# Designing a nanobody against a Streptomyces CBM2 domain-containing protein

Target sequence: MFHDKTQGSGPVNVRTWYEKSSGGTISAKLGFNYAGTTTWGSTFSQASGTTKSASWDRNWPSDCYSTIGMLSVTGQGTFQTPSGTC

Starting nanobody: DVQLVESGGGLVQPGGSLRLSCAASGRTSSTYAMGWFRQAPGKEREFIGAIHWSLGAAYYAVSEKGRFTISRDNSKNTLYLQMNSLRPEDTAVYYCAADKTRRPAFFSDEYDYWGQGTLVTVSS

Backbone model:
Amino acid sequence: MFHDKTQGSGPVNVRTWYEKSSGGTISAKLGFNYAGTTTWGSTFSQASGTTKSASWDRNWPSDCYSTIGMLSVTGQGTFQTPSGTC
Amino acid sequence: DVQLVESGGGLVQPGGSLRLSCAASGRTSSTYAMGWFRQAPGKEREFIGAIHWSLGAAYYAVSEKGRFTISRDNSKNTLYLQMNSLRPEDTAVYYCAADKTRRPAFFSDEYDYWGQGTLVTVSS
């Protein structure tokens, strides 16, 4: 699973995505955590050999607060990436 | 192709710390996902965390973040699990797993190679 954030002259773009190479189909949602607050995308079904992604635009100040990419899998729990930083 | 051997399990008191090791040998290509799972009696195997071998990026189950840290030593082909603030609920057999062709995954059915496990008992 991958997570990054990019900031130019406009809003900060936050992305989370999961490349599923094998294993059984899951029902899941992608999200991120910023400053203790978790934001989730829509639930999707993901089979092996596919990539699902979600992105968000945010009007954050230019700071170094970490963001953490997240995947929540129905019936299996929640997983997180390493932090994205400045 | 790949052989995995866990070590470092044992008896530890609640609140204690323990470091597990997983030595990898055989055909250990430069791009791996390696991870830790555990299985308590009567429960399904549970994901703890995984690492992208070449990049060193670690991924965790949310419930374990903060107490457990995954690291690796490329020169020794060894994966580590540092466990702190241990509780009786952490009592389980701890397994190392590897996948030679994929990025880190969270599910046991995505890993091709497994060690035999090392028992960790947390009890007073």

The site on this CBM2 domain-containing protein combines strand residues, including M1, Y18, E19, K20, I26, L71 and F79, with the loop stretches S21–G24 and T81–P82. All structures and outcomes described here are computed predictions, unverified by experiment.

Each variant is made from the best design so far, the incumbent, and compared with it. Residues below belong to the nanobody unless assigned to the target, and numbering is sequential along each chain.

## CDR3 and CDR2

Q: The starting nanobody has no reliable placement, so its contacts are unknown. What does R103F+F107L do in CDR3?

A: It scores above the start and becomes the incumbent. F103 rests against target F2, and L107 against target Q76 and F79. Both replacements plausibly suit these largely nonpolar neighbours, though their contributions cannot be separated.

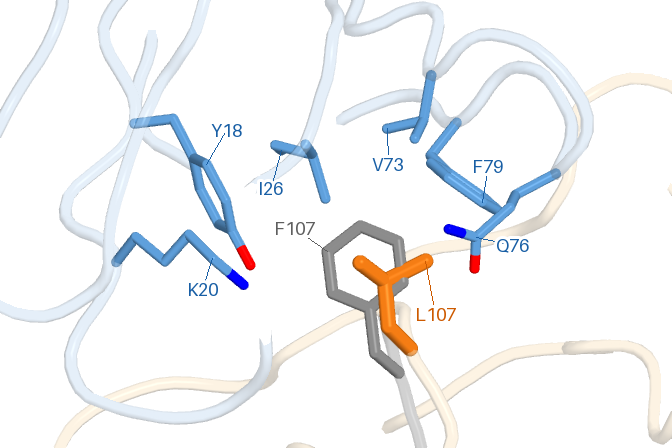
F107L, with the old side chain gray, the new one orange, and target residues including Q76 and F79 blue. Dashes in these pictures mark polar contacts in a single prediction; some don't hold up in repeat predictions, and the text doesn't count them.

Q: Y59 lies against target T81 and P82, F106 against target M1, Y18, L71 and F79, and L107 against target Q76 and F79. How does Y59F+F106V+L107F fare?

A: Predicted affinity decreases sharply, and no dependable pose remains. Valine may be too small for the hydrophobic patch that F106 covers.

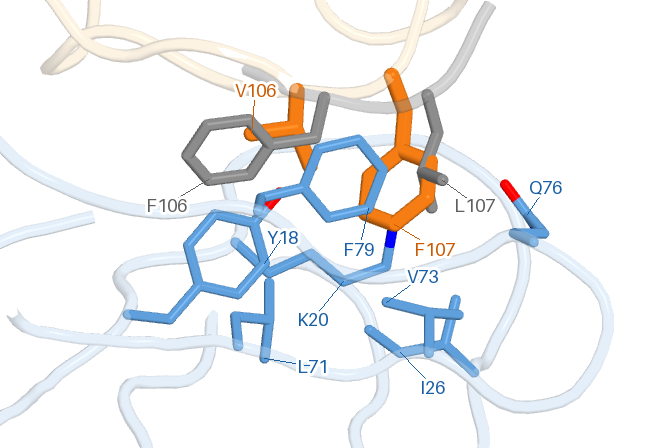
L107F and F106V among target Y18, I26, L71 and F79.

Q: In CDR2, A57 grazes target P82, which Y59 also contacts. What follows from A57V+Y59T?

A: The variant scores far below the incumbent and cannot be placed reliably. Aromatic rings stack well on proline, an interaction threonine probably cannot replace.

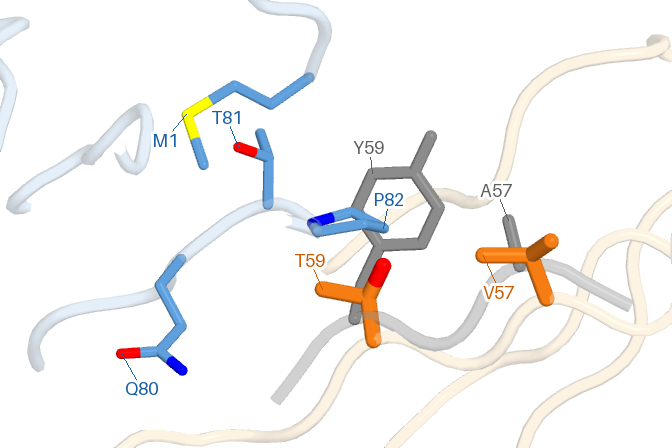
Y59T and A57V beside target T81 and P82.

Q: What about A57Y+Y59F+F103Y, which changes the same neighbours of target P82 and the ring touching target F2?

A: It is predicted to be very harmful, leaving the pose uncertain. Crowding at 57 or either hydroxyl change could be responsible.

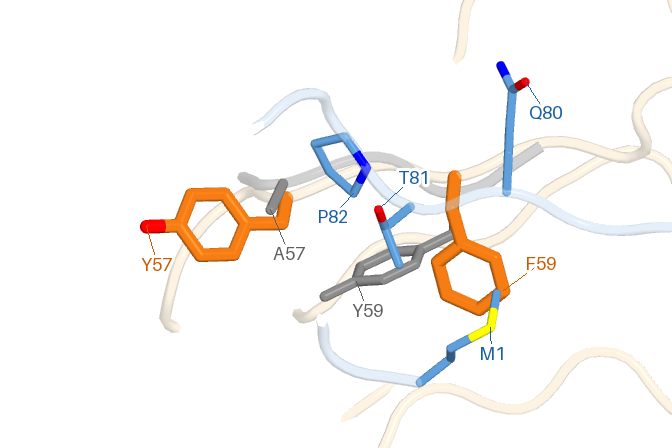
Y59F and A57Y near target Q80, T81 and P82.

Q: Y59H+F106T alters the rings that meet target P82 and Y18, respectively. What happens?

A: Predicted affinity decreases greatly, with no clear placement. Both side chains become smaller and more polar, which likely weakens packing.

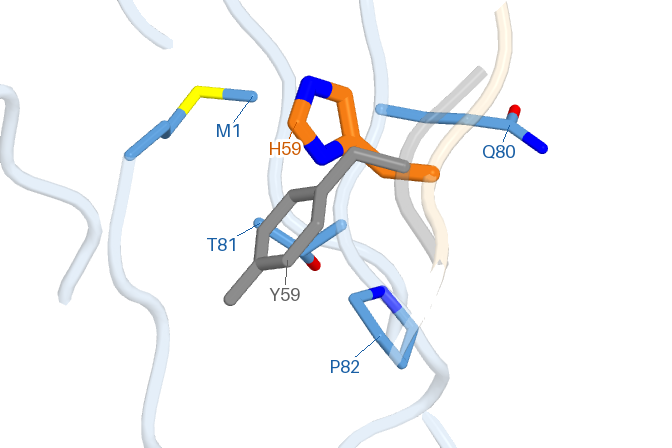
Y59H, overlaid on the incumbent's pose, near target T81 and P82.

Q: A58 brushes target T81 and P82, while F103 meets target F2. How does A58Q+F103M compare?

A: It is predicted to be harmless, scoring about level, and the incumbent stays. Q58 keeps the light contacts and M103 still meets target F2, suggesting that a flexible hydrophobic chain can stand in for this ring.

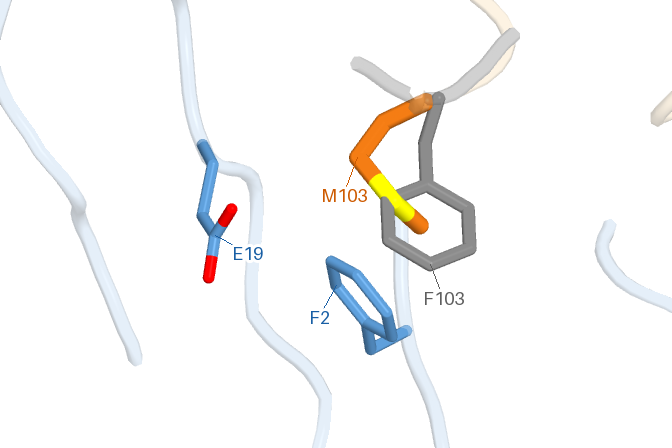
F103M beside target F2 and E19.

## The edges of the interface

Q: L55 has no lasting target contact, while T101 and P104 skim target S21 and M1, respectively. What does L55K+T101V+P104V do?

A: Predicted affinity increases greatly, making this the incumbent. V101 packs against target S21, and V104 forms a backbone-to-backbone hydrogen bond with target M1. Elsewhere, F103 gains contact with target E19, L107 reaches target I26, and F106 adds a backbone hydrogen bond to target Y18.

Replacing proline supplies a backbone NH and relaxes a constraint, which may let CDR3 settle closer. The other two replacements could also contribute.

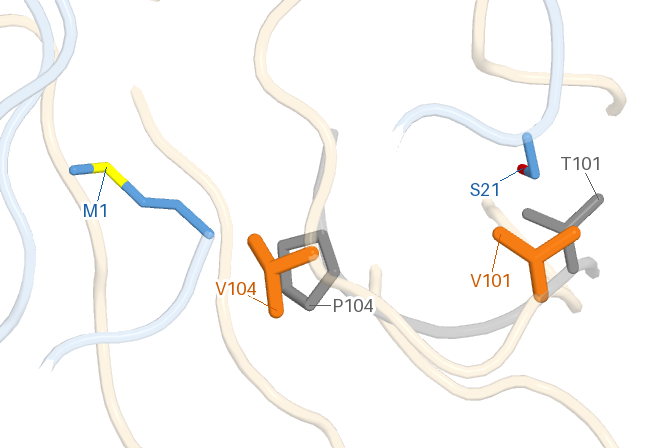
P104V and T101V with target M1 and S21.

Q: K100 and S108 make no stable target contact, and A105 lightly touches target Y18. What comes of K100R+A105P+S108A?

A: It scores far below the incumbent. None of the new residues holds a target contact. R102 gains a salt bridge to target E19, V104 meets target Y18, and D109 gains a backbone hydrogen bond to target S22. However, the backbone bonds of V104 and F106 disappear, as does F103's contact with target E19. The loop appears to shift into a poorer arrangement.

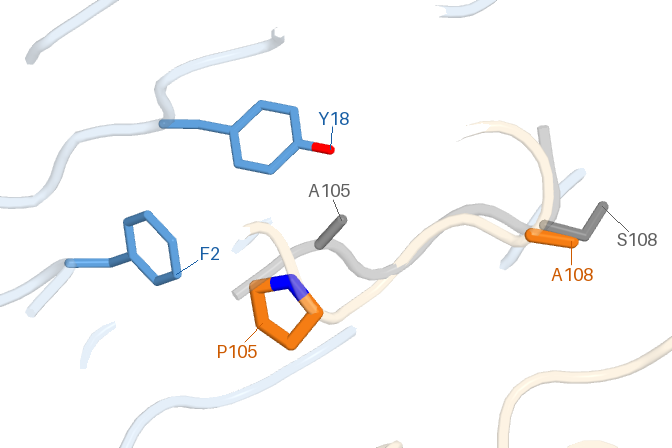
A105P and S108A with target F2 and Y18.

Q: T31 in CDR1 has no persistent target partner, and A105 grazes target Y18. How does T31I+A105P fare?

A: The pair is predicted to be very harmful, and the pose becomes unreliable. Proline may restrict CDR3 unfavorably in this sequence context.

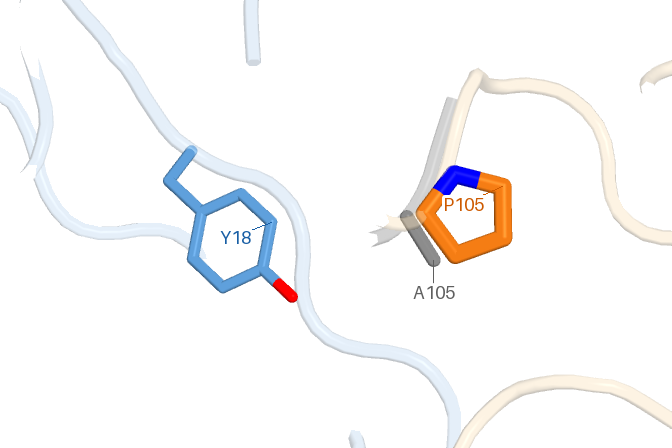
A105P beside target Y18.

Q: A33 also lacks a persistent target contact. What happens with T31I+A33V+A105P?

A: This variant scores above the incumbent and replaces it. I31 and V33 make no steady contact, and P105 only brushes target Y18. A33V alone separates this variant from the previous one, so it accounts for the recovery in this background. The contacts do not explain why, though valine might support the loops from within.

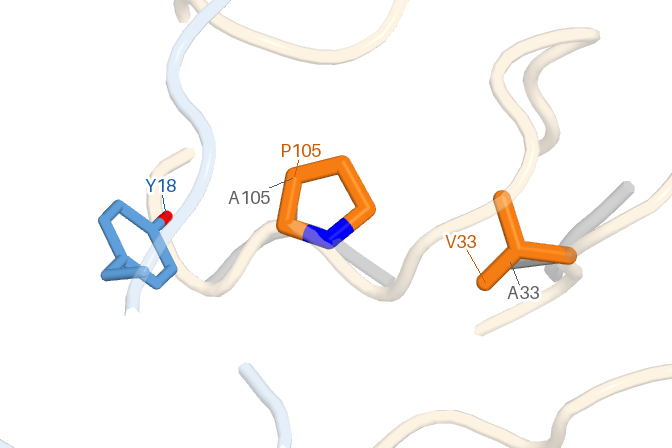
A105P and A33V with target Y18.

## The central packing surface

Q: V104 now skims target M1 and Y18, P105 brushes target Y18, and F106 covers the hydrophobic patch. What does V104T+P105Q+F106H do?

A: Predicted affinity decreases steeply, and no convincing pose emerges. Burying polar groups here probably costs hydrogen bonds to water without replacing them.

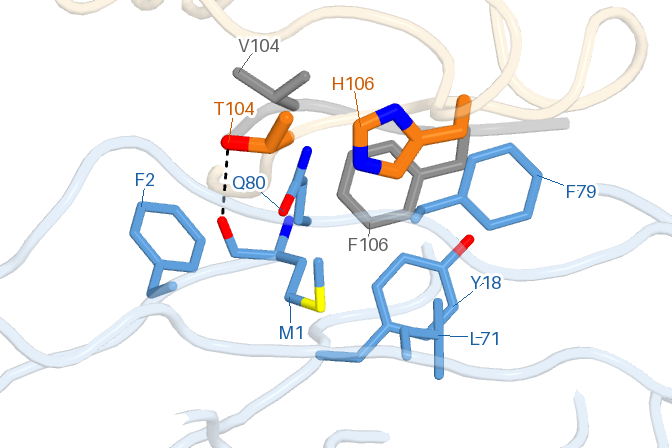
F106H and V104T among target M1, Y18, L71 and F79.

Q: A58 grazes target T81 and P82, F103 now lies on target E19 and S21, and L107 meets target I26, Q76 and F79. What about A58G+F103W+L107T?

A: It scores far below the incumbent, without a settled pose. Threonine offers less nonpolar surface than leucine, while glycine may loosen CDR2 and tryptophan may crowd its neighbours.

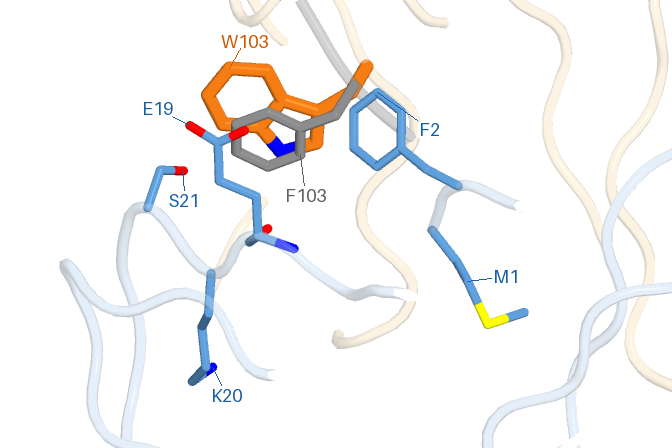
F103W near target E19, K20 and S21.

Q: A57S+Y59K+F103L changes two neighbours of target P82 and the ring on target E19 and S21. What is the result?

A: The combination is predicted to be very harmful, with no trustworthy placement. Lysine may be a poor substitute for tyrosine's flat face against proline.

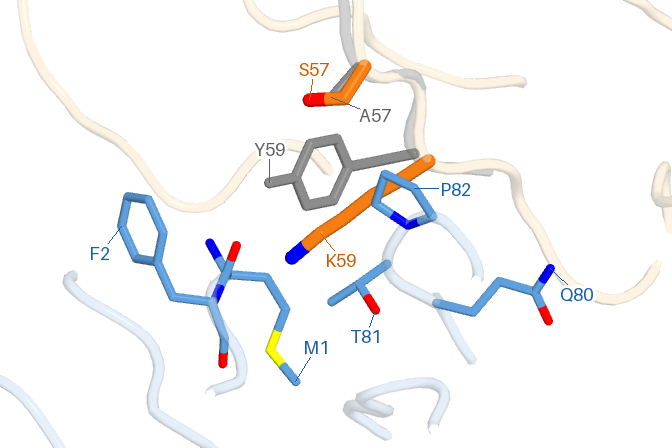
Y59K and A57S, overlaid on the incumbent's pose, near target T81 and P82.

Q: Y59 rests on target T81 and P82, and L107 on target I26, Q76 and F79. How does Y59Q+L107W compare?

A: It scores far below the incumbent, and its placement is unresolved. Glutamine gives up ring packing, and tryptophan may overfill leucine's space.

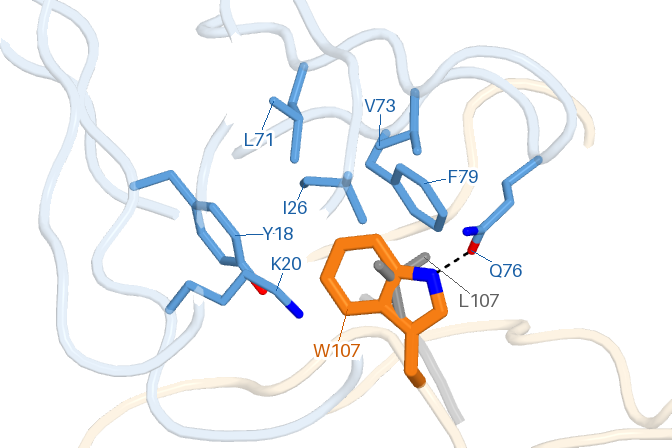
L107W among target I26, V73, Q76 and F79.

## The packing residues and their polar neighbours

Q: E110 packs against and hydrogen-bonds to target Y18, and forms a salt bridge with target K20. What happens when it changes alongside two packing residues in F103L+L107I+E110D?

A: Predicted affinity decreases sharply, leaving no reliable pose. Aspartate keeps the charge but is one carbon shorter, so it may miss those partners. The altered shapes at 103 and 107 may matter too.

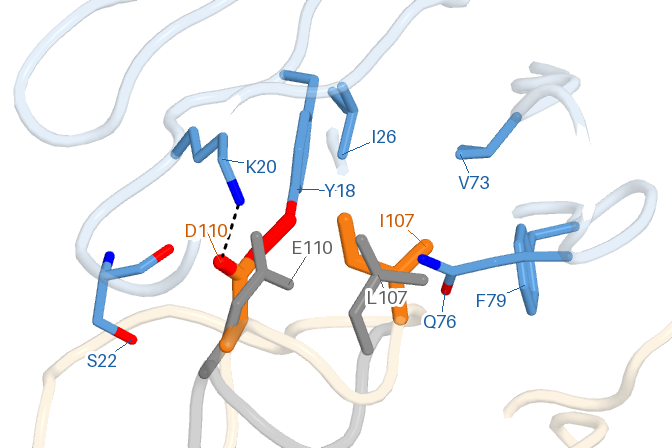
L107I and E110D near target Y18, K20 and I26.

Q: Y59F+F103S+L107T changes side chains touching target P82, E19 and I26, respectively. How does it fare?

A: It is predicted to be very harmful, and the nanobody cannot be positioned with confidence. Small polar residues likely sacrifice CDR3 packing, which obscures any role for the Y59 hydroxyl.

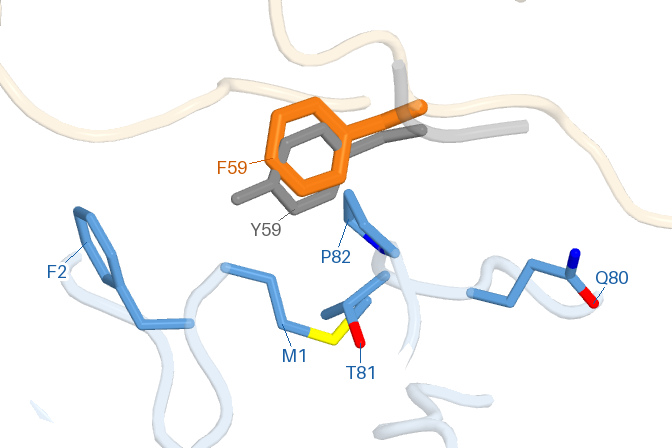
Y59F beside target T81 and P82.

Q: F103R+L107F+E110D restores the starting residues beside target E19 and I26, and shortens the partner of target K20. What follows?

A: The variant scores far below the incumbent and, like the start, lacks a dependable pose. Any attraction between arginine and target E19 seems insufficient to offset the changes in fit.

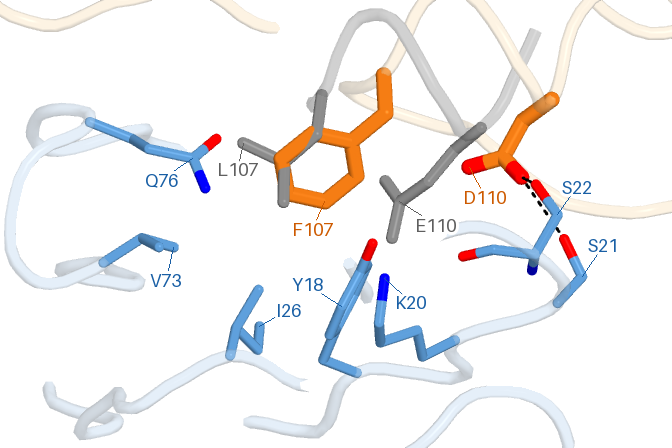
L107F and E110D with target Y18, K20 and I26.

Q: F103 meets target E19 and S21, while F106 and E110 share target Y18. What does F103L+F106Y+E110D do?

A: Predicted affinity decreases greatly, and the pose is uncertain. A hydroxyl may suit the hydrophobic patch poorly, but F103L and E110D also occur together in an earlier losing variant.

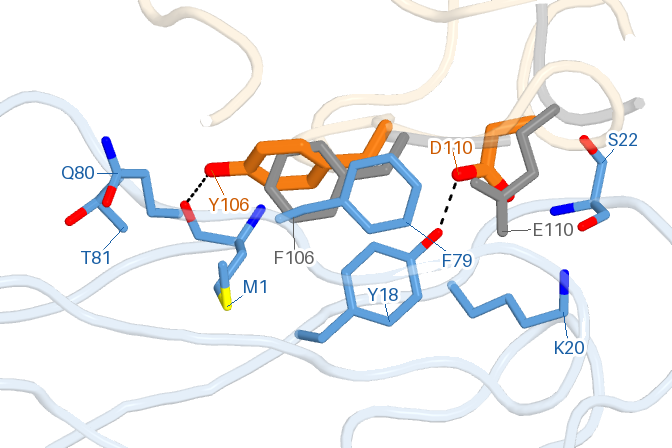
F106Y and E110D near target Y18, K20 and F79.

Q: D109 lies against target G23 and hydrogen-bonds to the backbone of target G24, while F103 and L107 touch target E19 and I26. What about F103W+L107P+D109N?

A: It is predicted to be very harmful, with no clear pose. Proline may distort CDR3, and neutral asparagine may hold the target backbone less well.

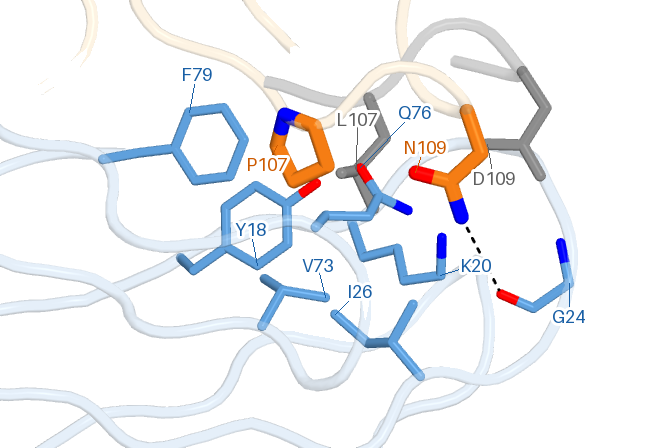
L107P and D109N near target G24, I26 and F79.

## The whole interface

The best design carries T31I+A33V+L55K+T101V+R103F+P104V+A105P+F107L. It scores far above the start, and its predicted interface is moderately confident.

Final nanobody: DVQLVESGGGLVQPGGSLRLSCAASGRTSSIYVMGWFRQAPGKEREFIGAIHWSKGAAYYAVSEKGRFTISRDNSKNTLYLQMNSLRPEDTAVYYCAADKVRFVPFLSDEYDYWGQGTLVTVSS

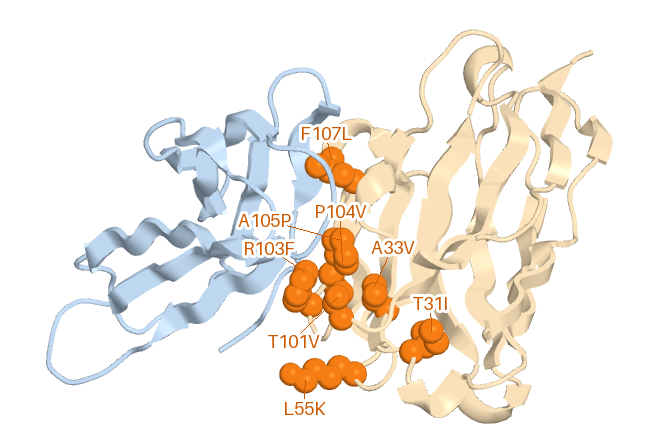
The final complex, with the target pale blue, the nanobody pale orange and side chains changed from the start as orange spheres.

The predictions favor a hydrophobic CDR3 centre, with F106 on target M1, Y18, L71 and F79, and L107 on target I26, Q76 and F79. Position 103 suits phenylalanine, with methionine tolerated in an earlier background. Around this centre, Y59 covers target T81 and P82, D109 meets target G23 and G24, and E110 reaches target Y18 and K20.

The framework contributes too, although no variant tests it. F47, A61 and V62 contact target F79, while Y60 and V62 pair their backbones with target Q80 and T78, respectively.

The predictions also favor keeping L55K+T101V+P104V together, and accept P105 only alongside V33. They disfavor combinations that replace Y59, change the shape or polarity of F106 or L107, or shorten E110. Because those replacements always come with others, each position's preference remains an inference.